User: How can a nanobody grip a surface that mixes clustered acidic side chains with exposed aromatic rings and leucines? My target is phosphoribosyl-ATP pyrophosphatase.

Target sequence: MNNTLERLATLLEERKNADPQHSYVAHLYQAGQDKILKKLGEEAIETILAAKSRESDAIIYETADLWFHSLVMLAESGLRPEQVLSELERRFGLSGLEEKANRG

Starting nanobody: EVQLVESGGGLVQPGRSLTLSCAASGFISSFYQVGWYRQAPGKQRELVAAIKRRRTEYADSVKGRFTISRDNAKNSIYLQMNSLRPEDTALYYCAAIRSPLSADFYWGQGTQVTVSS

Computed backbone of the complex, before any changes:
Amino acid sequence: MNNTLERLATLLEERKNADPQHSYVAHLYQAGQDKILKKLGEEAIETILAAKSRESDAIIYETADLWFHSLVMLAESGLRPEQVLSELERRFGLSGLEEKANRG
Amino acid sequence: EVQLVESGGGLVQPGRSLTLSCAASGFISSFYQVGWYRQAPGKQRELVAAIKRRRTEYADSVKGRFTISRDNAKNSIYLQMNSLRPEDTALYYCAAIRSPLSADFYWGQGTQVTVSS
Repeated sequence: MNNTLERLATLLEERKNADPQHSYVAHLYQAGQDKILKKLGEEAIETILAAKSRESDAIIYETADLWFHSLVMLAESGLRPEQVLSELERRFGLSGLEEKANRG
Repeated sequence: EVQLVESGGGLVQPGRSLTLSCAASGFISSFYQVGWYRQAPGKQRELVAAIKRRRTEYADSVKGRFTISRDNAKNSIYLQMNSLRPEDTALYYCAAIRSPLSADFYWGQGTQVTVSS
């Protein structure tokens, strides 16, 4: 169920060795960090526009594309989504919410 | 398998317009991205314009001059190129990506656009 982020991270790592002419992600890696960051900013703006339209399928689509390019950014920097999830879990601990989840 | 066939390239003077067409042999309406790339001699292939779902994306160098469109009924993709410049000279490829996670990157054979006086 929650292994989608792990599967994506693994695939994005494998794409570092792929042919940029045959892989979208490999093309982004070849173009470099500035291109990846620009793409991420564009997807953030599109997500905002989708939210203003109140179209649920557009919101989900653009949010997924934003998350995807965030994962590309992480992979380009040698990071994995598990590290982001760990930071989010740390914040639950500070608020006390994680204590309740762990008792379950 | 999807096959892409470009047409509409040619030799034009600076400031003129061209429309490129791309006919697909297979159903492409649900693909992650369809669009146009170009490659000038000695340079890497670069994205020119793309359509995702309902959103269009353009290279900075062509914004305001080029317009991409799609006709799902004809299974075709178009690139309207206005105010052409010599630096737009390149081999233009129609491209389709079924998923950003797969190796389903499909290319046409290209159509040459040459802008010179």

Advisor: It has to cover nonpolar surface without leaving buried charges unpaired. Here CDR2 faces the acidic helices, while CDR3 lies across the nonpolar patch and a neighbouring loop. All structures and outcomes that follow are computed predictions rather than measurements. Numbering is sequential along each chain, not by an antibody scheme.

User: Binder Ala103 in CDR3 only grazes target Arg15 and His22. What does p.Ala103Ser do?

Advisor: The predicted effect is neutral, so the parent sequence, the best design so far, stays. Serine just brushes target His22, its hydroxyl apparently finding no partner.

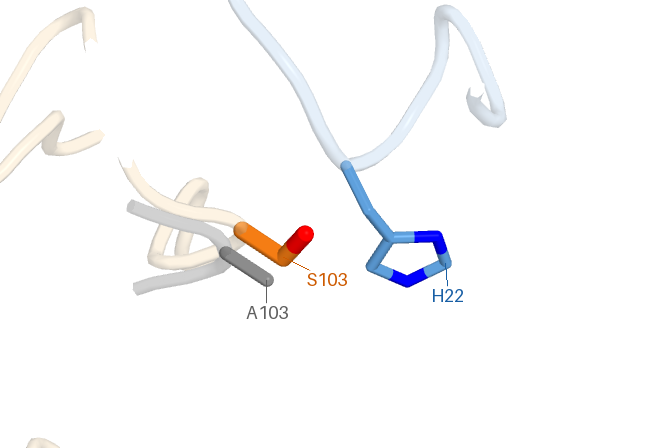
The change p.Ala103Ser beside target His22, with the old side chain gray, the new one orange and target residues blue. The close-ups each come from a single predicted structure, whose polar contacts are dashed; the description keeps to bonds found in a majority of the models.

User: Binder Glu57 in CDR2 pairs with target Lys39 but sits near Glu42 and Glu43, and binder Ile97 in CDR3 rests on target Tyr24. What about p.Glu57Trp with p.Ile97Tyr?

Advisor: This variant has a strongly negative predicted effect and is dropped. It cannot be placed reliably on the target. The lost salt bridge or either bulky ring could be responsible.

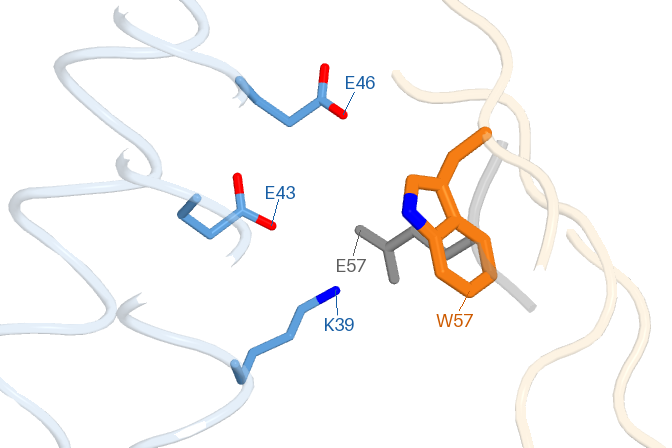
The change p.Glu57Trp with target Lys39, Glu43 and Glu46.

User: In CDR1, binder Gln33 hardly reaches target Tyr24. And p.Gln33Tyr?

Advisor: The prediction is essentially unchanged, and glutamine stays. Tyrosine lies against target Tyr24, and binder Arg55 gains a salt bridge to target Glu42, without net benefit.

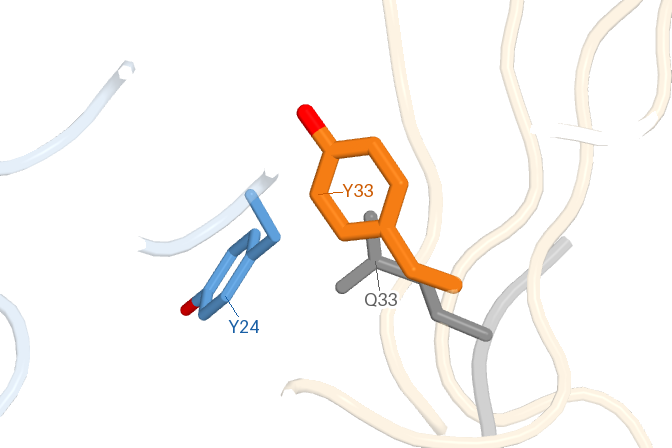
The change p.Gln33Tyr with target Tyr24.

User: Binder Arg53 in CDR2 lies against target Ala58 and Tyr61. How does p.Arg53Tyr fare?

Advisor: Its predicted effect is positive, making this the parent sequence. Tyrosine touches the same helical residues, so a rigid aromatic ring probably suits them better than a flexible, charged chain.

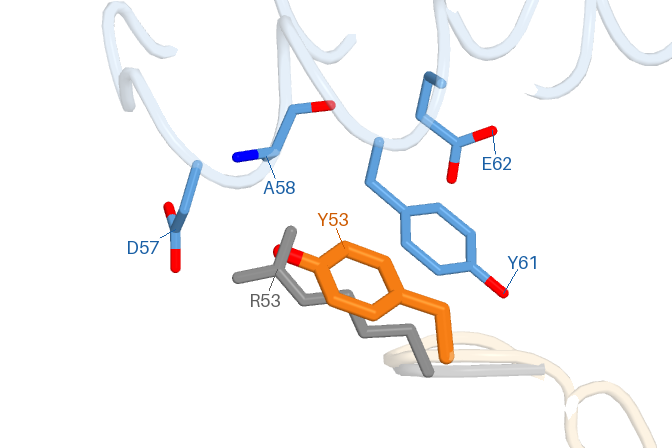
The change p.Arg53Tyr with target Asp57, Ala58, Tyr61 and Glu62.

User: Binder Asp104 in CDR3 skims target His22. What follows from p.Asp104Asn?

Advisor: A neutral predicted effect, leaving the parent sequence as it is. Asparagine forms a backbone-to-backbone hydrogen bond with target His22, seemingly too little by itself.

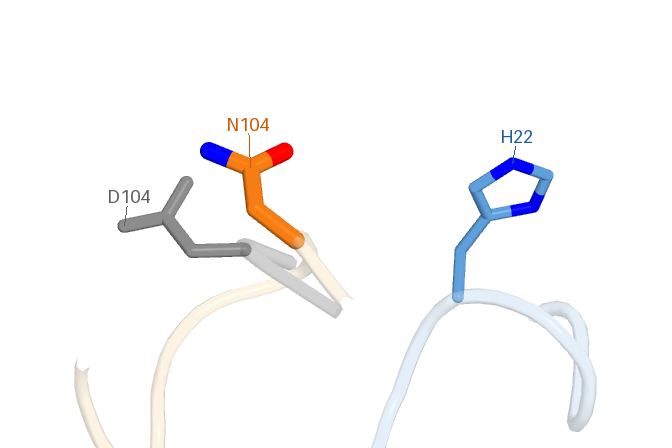
The change p.Asp104Asn with target His22.

User: Nearby, binder Ser102 lightly touches target Arg15, His22 and Ser23. What about p.Ser102Phe?

Advisor: The predicted effect is negligible, so serine remains. The ring reaches target Leu11, and the contacts do not explain why that brings no gain.

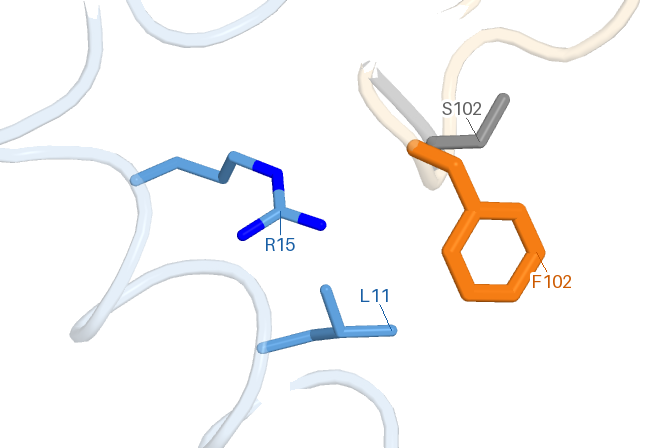
The change p.Ser102Phe with target Leu11 and Arg15.

User: Binder Tyr53 covers target Ala58 and Tyr61. What does p.Tyr53Ile do?

Advisor: Here the predicted effect is negative, and tyrosine is kept. Isoleucine retains only target Tyr61, although binder Arg54 now meets target Ala58 and the backbone of binder Ser102 bonds to target Arg15. A short, branched chain probably covers this helix less well than a ring.

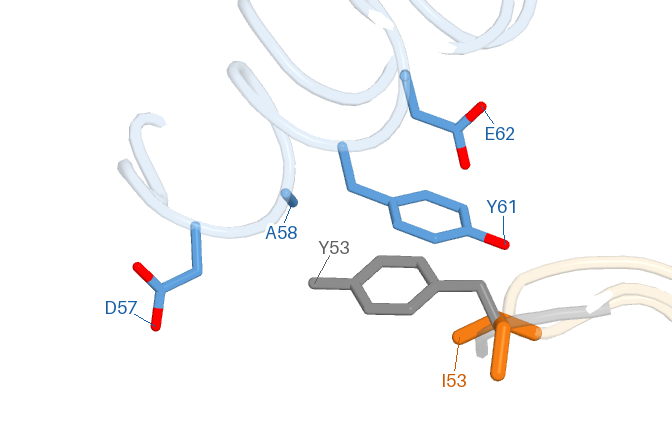
The change p.Tyr53Ile with target Asp57, Ala58, Tyr61 and Glu62.

User: Binder Ala103 grazes target Arg15 and His22, and binder Asp104 grazes that same histidine. What if p.Ala103Thr accompanies p.Asp104Asn?

Advisor: Together they have a positive predicted effect, and both enter the parent sequence. Threonine settles against target Arg15, while asparagine makes its backbone bond with target His22. Since asparagine alone is neutral, threonine probably matters, alone or in partnership. Its methyl group may supply packing that alanine and serine cannot.

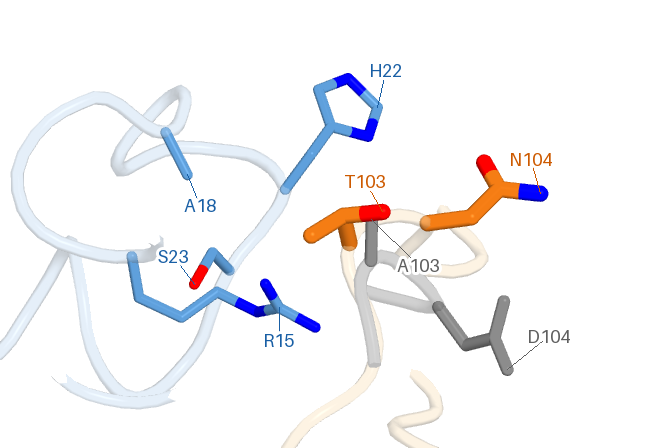
The changes p.Ala103Thr and p.Asp104Asn with target Arg15, Ala18, His22 and Ser23.

User: Binder Gln33 still has only marginal contact with target Tyr24. How about p.Gln33Arg?

Advisor: The predicted effect is negative, so it is not adopted. Arginine lands near target Lys39, suggesting repulsion, and binder Arg55 loses a salt bridge it makes to target Glu62 in the parent sequence. Even an acidic site has positive spots.

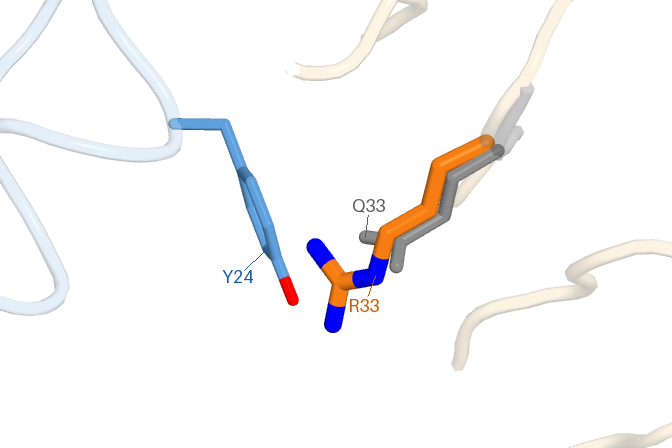
The change p.Gln33Arg with target Tyr24.

User: Binder Arg55 in CDR2 pairs with target Glu43, Glu46 and Glu62, while binder Pro100 in CDR3 nestles against target Tyr24 and Phe68. What of p.Arg55Asn with p.Pro100Tyr?

Advisor: The predicted effect is strongly negative, and both are discarded. No dependable binding arrangement emerges. Lost charge pairing or a disrupted CDR3 could explain it, but this variant cannot separate them.

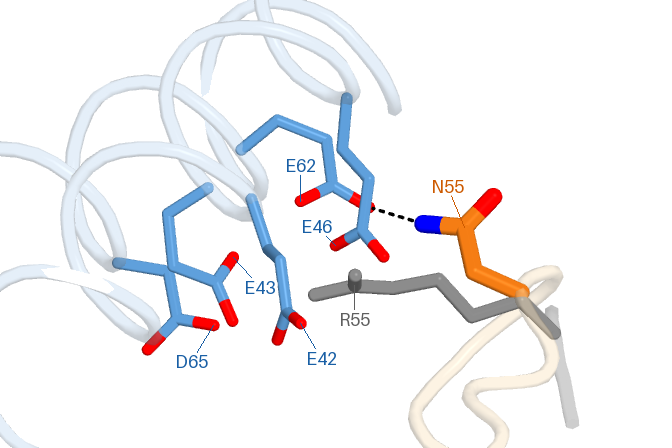
The change p.Arg55Asn with target Glu42, Glu43, Glu46, Glu62 and Asp65.

User: Besides those salt bridges, binder Arg55 leans on target Glu46. What does p.Arg55Ser do alone?

Advisor: It is neutral in the prediction, and arginine stays. Serine still touches target Glu46, and binder Glu57 gains a salt bridge to target Lys35. The arginine's bridges thus appear dispensable, perhaps because water competes for them or the new pair compensates.

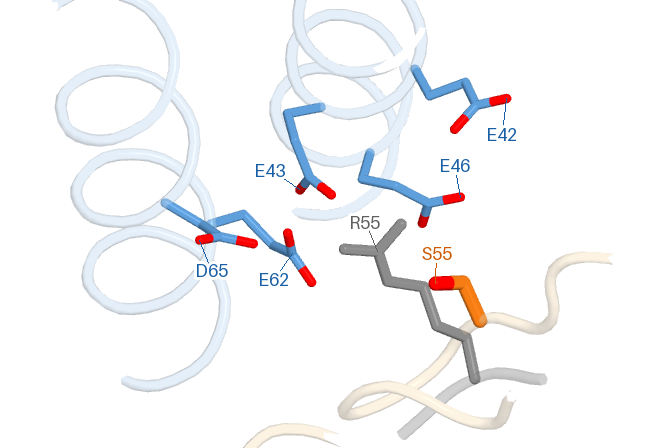
The change p.Arg55Ser with target Glu42, Glu43, Glu46, Glu62 and Asp65.

User: Binder Tyr53 sits on target Ala58 and Tyr61, and binder Thr103 on target Arg15. What happens with p.Tyr53Arg and p.Thr103Ala?

Advisor: The double reversion has a negative predicted effect, so the parent sequence stands. Arginine keeps target Tyr61 and pairs with Glu62, while alanine scarcely reaches target Arg15. Binder Arg54 and Arg55 lose their bridges to target Glu55 and Glu62, respectively. This fits a role for packing at the changed positions without showing each one's share.

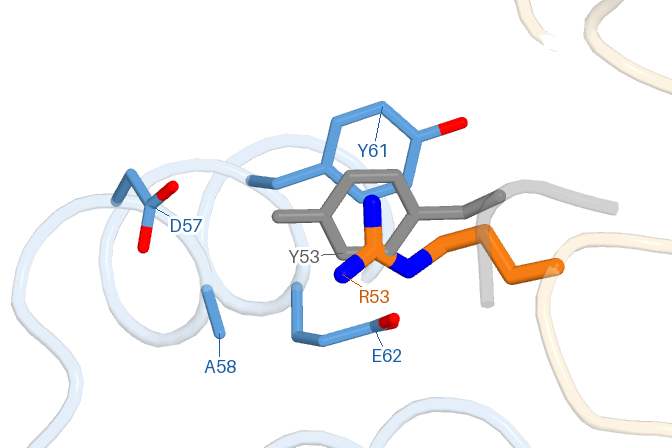
The change p.Tyr53Arg with target Asp57, Ala58, Tyr61 and Glu62.

User: Binder Phe105 in CDR3 spreads over target Gln21, His22, Ser23 and Tyr24. And p.Phe105Gln?

Advisor: The predicted effect is positive, and glutamine joins the parent sequence. Its packing narrows to target His22, with which it gains a backbone-to-backbone hydrogen bond, while binder Leu101 loses touch with target Leu8. A polar side chain may suit this polar loop and let the backbones meet.

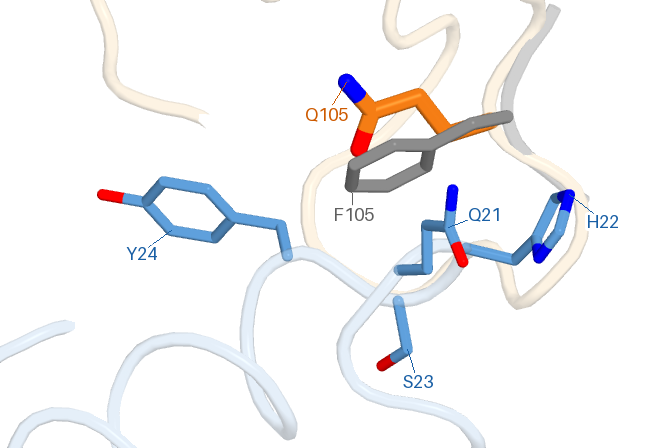
The change p.Phe105Gln with target Gln21, His22, Ser23 and Tyr24.

User: Binder Leu101 in CDR3 contacts target Leu11 and Phe68, its backbone bonding to target Arg15, and binder Gln105 holds target His22. What about p.Leu101Gln with p.Gln105Met?

Advisor: For this pair the predicted effect is negative, and neither is kept. Both backbone bonds persist, glutamine adds target Leu8, methionine adds target Ser23 and Tyr24, and binder Asp60 pairs with target Lys38. Burying an amide among nonpolar residues may outweigh those gains, though methionine could also be at fault.

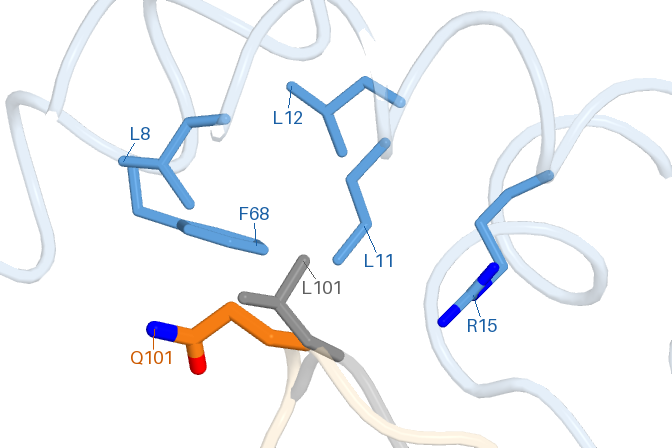
The change p.Leu101Gln with target Leu8, Leu11, Leu12, Arg15 and Phe68.

User: Binder Pro100 meets the rings of target Tyr24 and Phe68. How does p.Pro100Phe fare?

Advisor: Its predicted effect is strongly negative, so proline stays. The complex can no longer be modelled with confidence. Proline probably shapes the loop and fits where a large ring cannot, which could also explain the variant with tyrosine here.

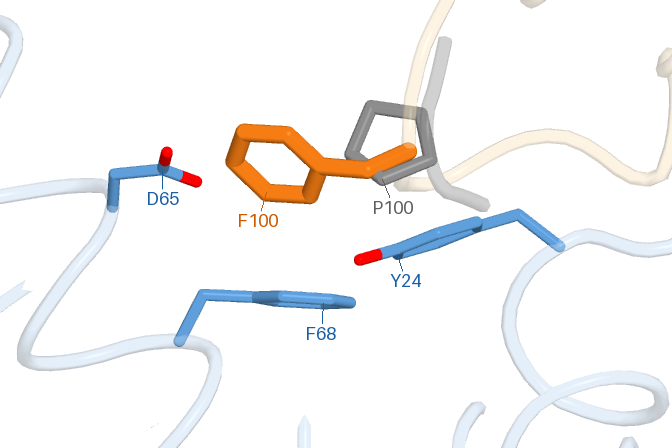
The change p.Pro100Phe with target Tyr24, Asp65 and Phe68.

User: Binder Tyr53 contacts target Ala58 and Tyr61, and binder Arg55 now pairs with target Glu43 and Glu46. What do p.Tyr53Met and p.Arg55Lys do?

Advisor: Their predicted effect is negative, leaving the parent sequence in place. Methionine touches only target Tyr61. Lysine pairs with target Glu43 and rests on Glu46, but approaches the like charge of target Lys39. Losing the ring is a plausible cause, as with isoleucine, though repulsion may contribute.

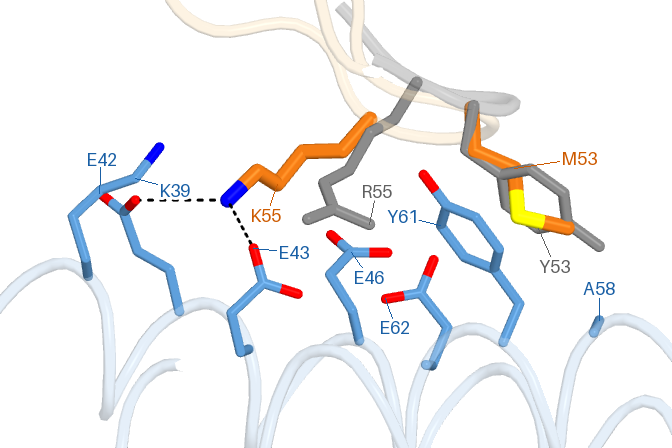
The changes p.Arg55Lys and p.Tyr53Met with target Lys39, Glu43, Glu46, Ala58 and Tyr61.

User: Which design comes out best overall?

Advisor: The one carrying p.Arg53Tyr, p.Ala103Thr, p.Asp104Asn and p.Phe105Gln. It is predicted to be far better than the start, with moderate confidence in its interface.

Final nanobody: EVQLVESGGGLVQPGRSLTLSCAASGFISSFYQVGWYRQAPGKQRELVAAIKYRRTEYADSVKGRFTISRDNAKNSIYLQMNSLRPEDTALYYCAAIRSPLSTNQYWGQGTQVTVSS

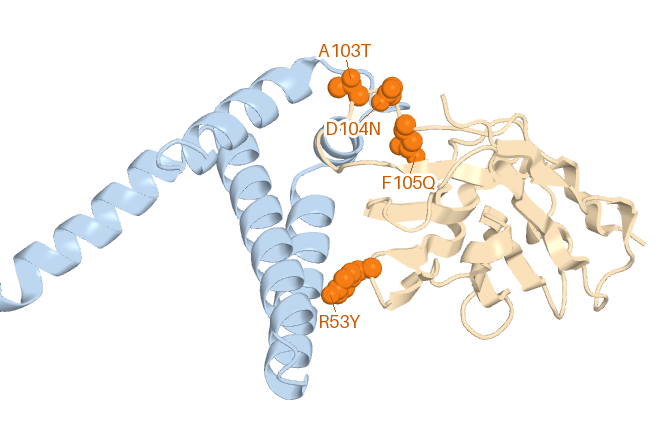
The whole final complex, with the target pale blue, the binder pale orange and side chains that differ from the start as orange spheres.

User: What does this target want from a binder?

Advisor: The predictions favor an aromatic ring at binder position 53, against target Ala58 and Tyr61, and compact proline at binder position 100, against target Tyr24 and Phe68. Binder position 101 probably needs a nonpolar side chain such as leucine. Along target Arg15 and His22, they favor uncharged polar binder residues: Thr103 for packing, with Asn104 and Gln105 bonding through their backbones.

Binder Tyr32 and Lys52 engage target Asp65, and binder Arg54 pairs with target Glu55, though no variant tests them. Binder Glu57 and Ile97 are tested only together, while position 55 tolerates serine.

The predictions argue against a large ring at binder position 100, large rings at 57 and 97 together, positive charge at 33, and nonaromatic replacements at 53. They appear to favor matching each patch's chemistry over simply adding contacts.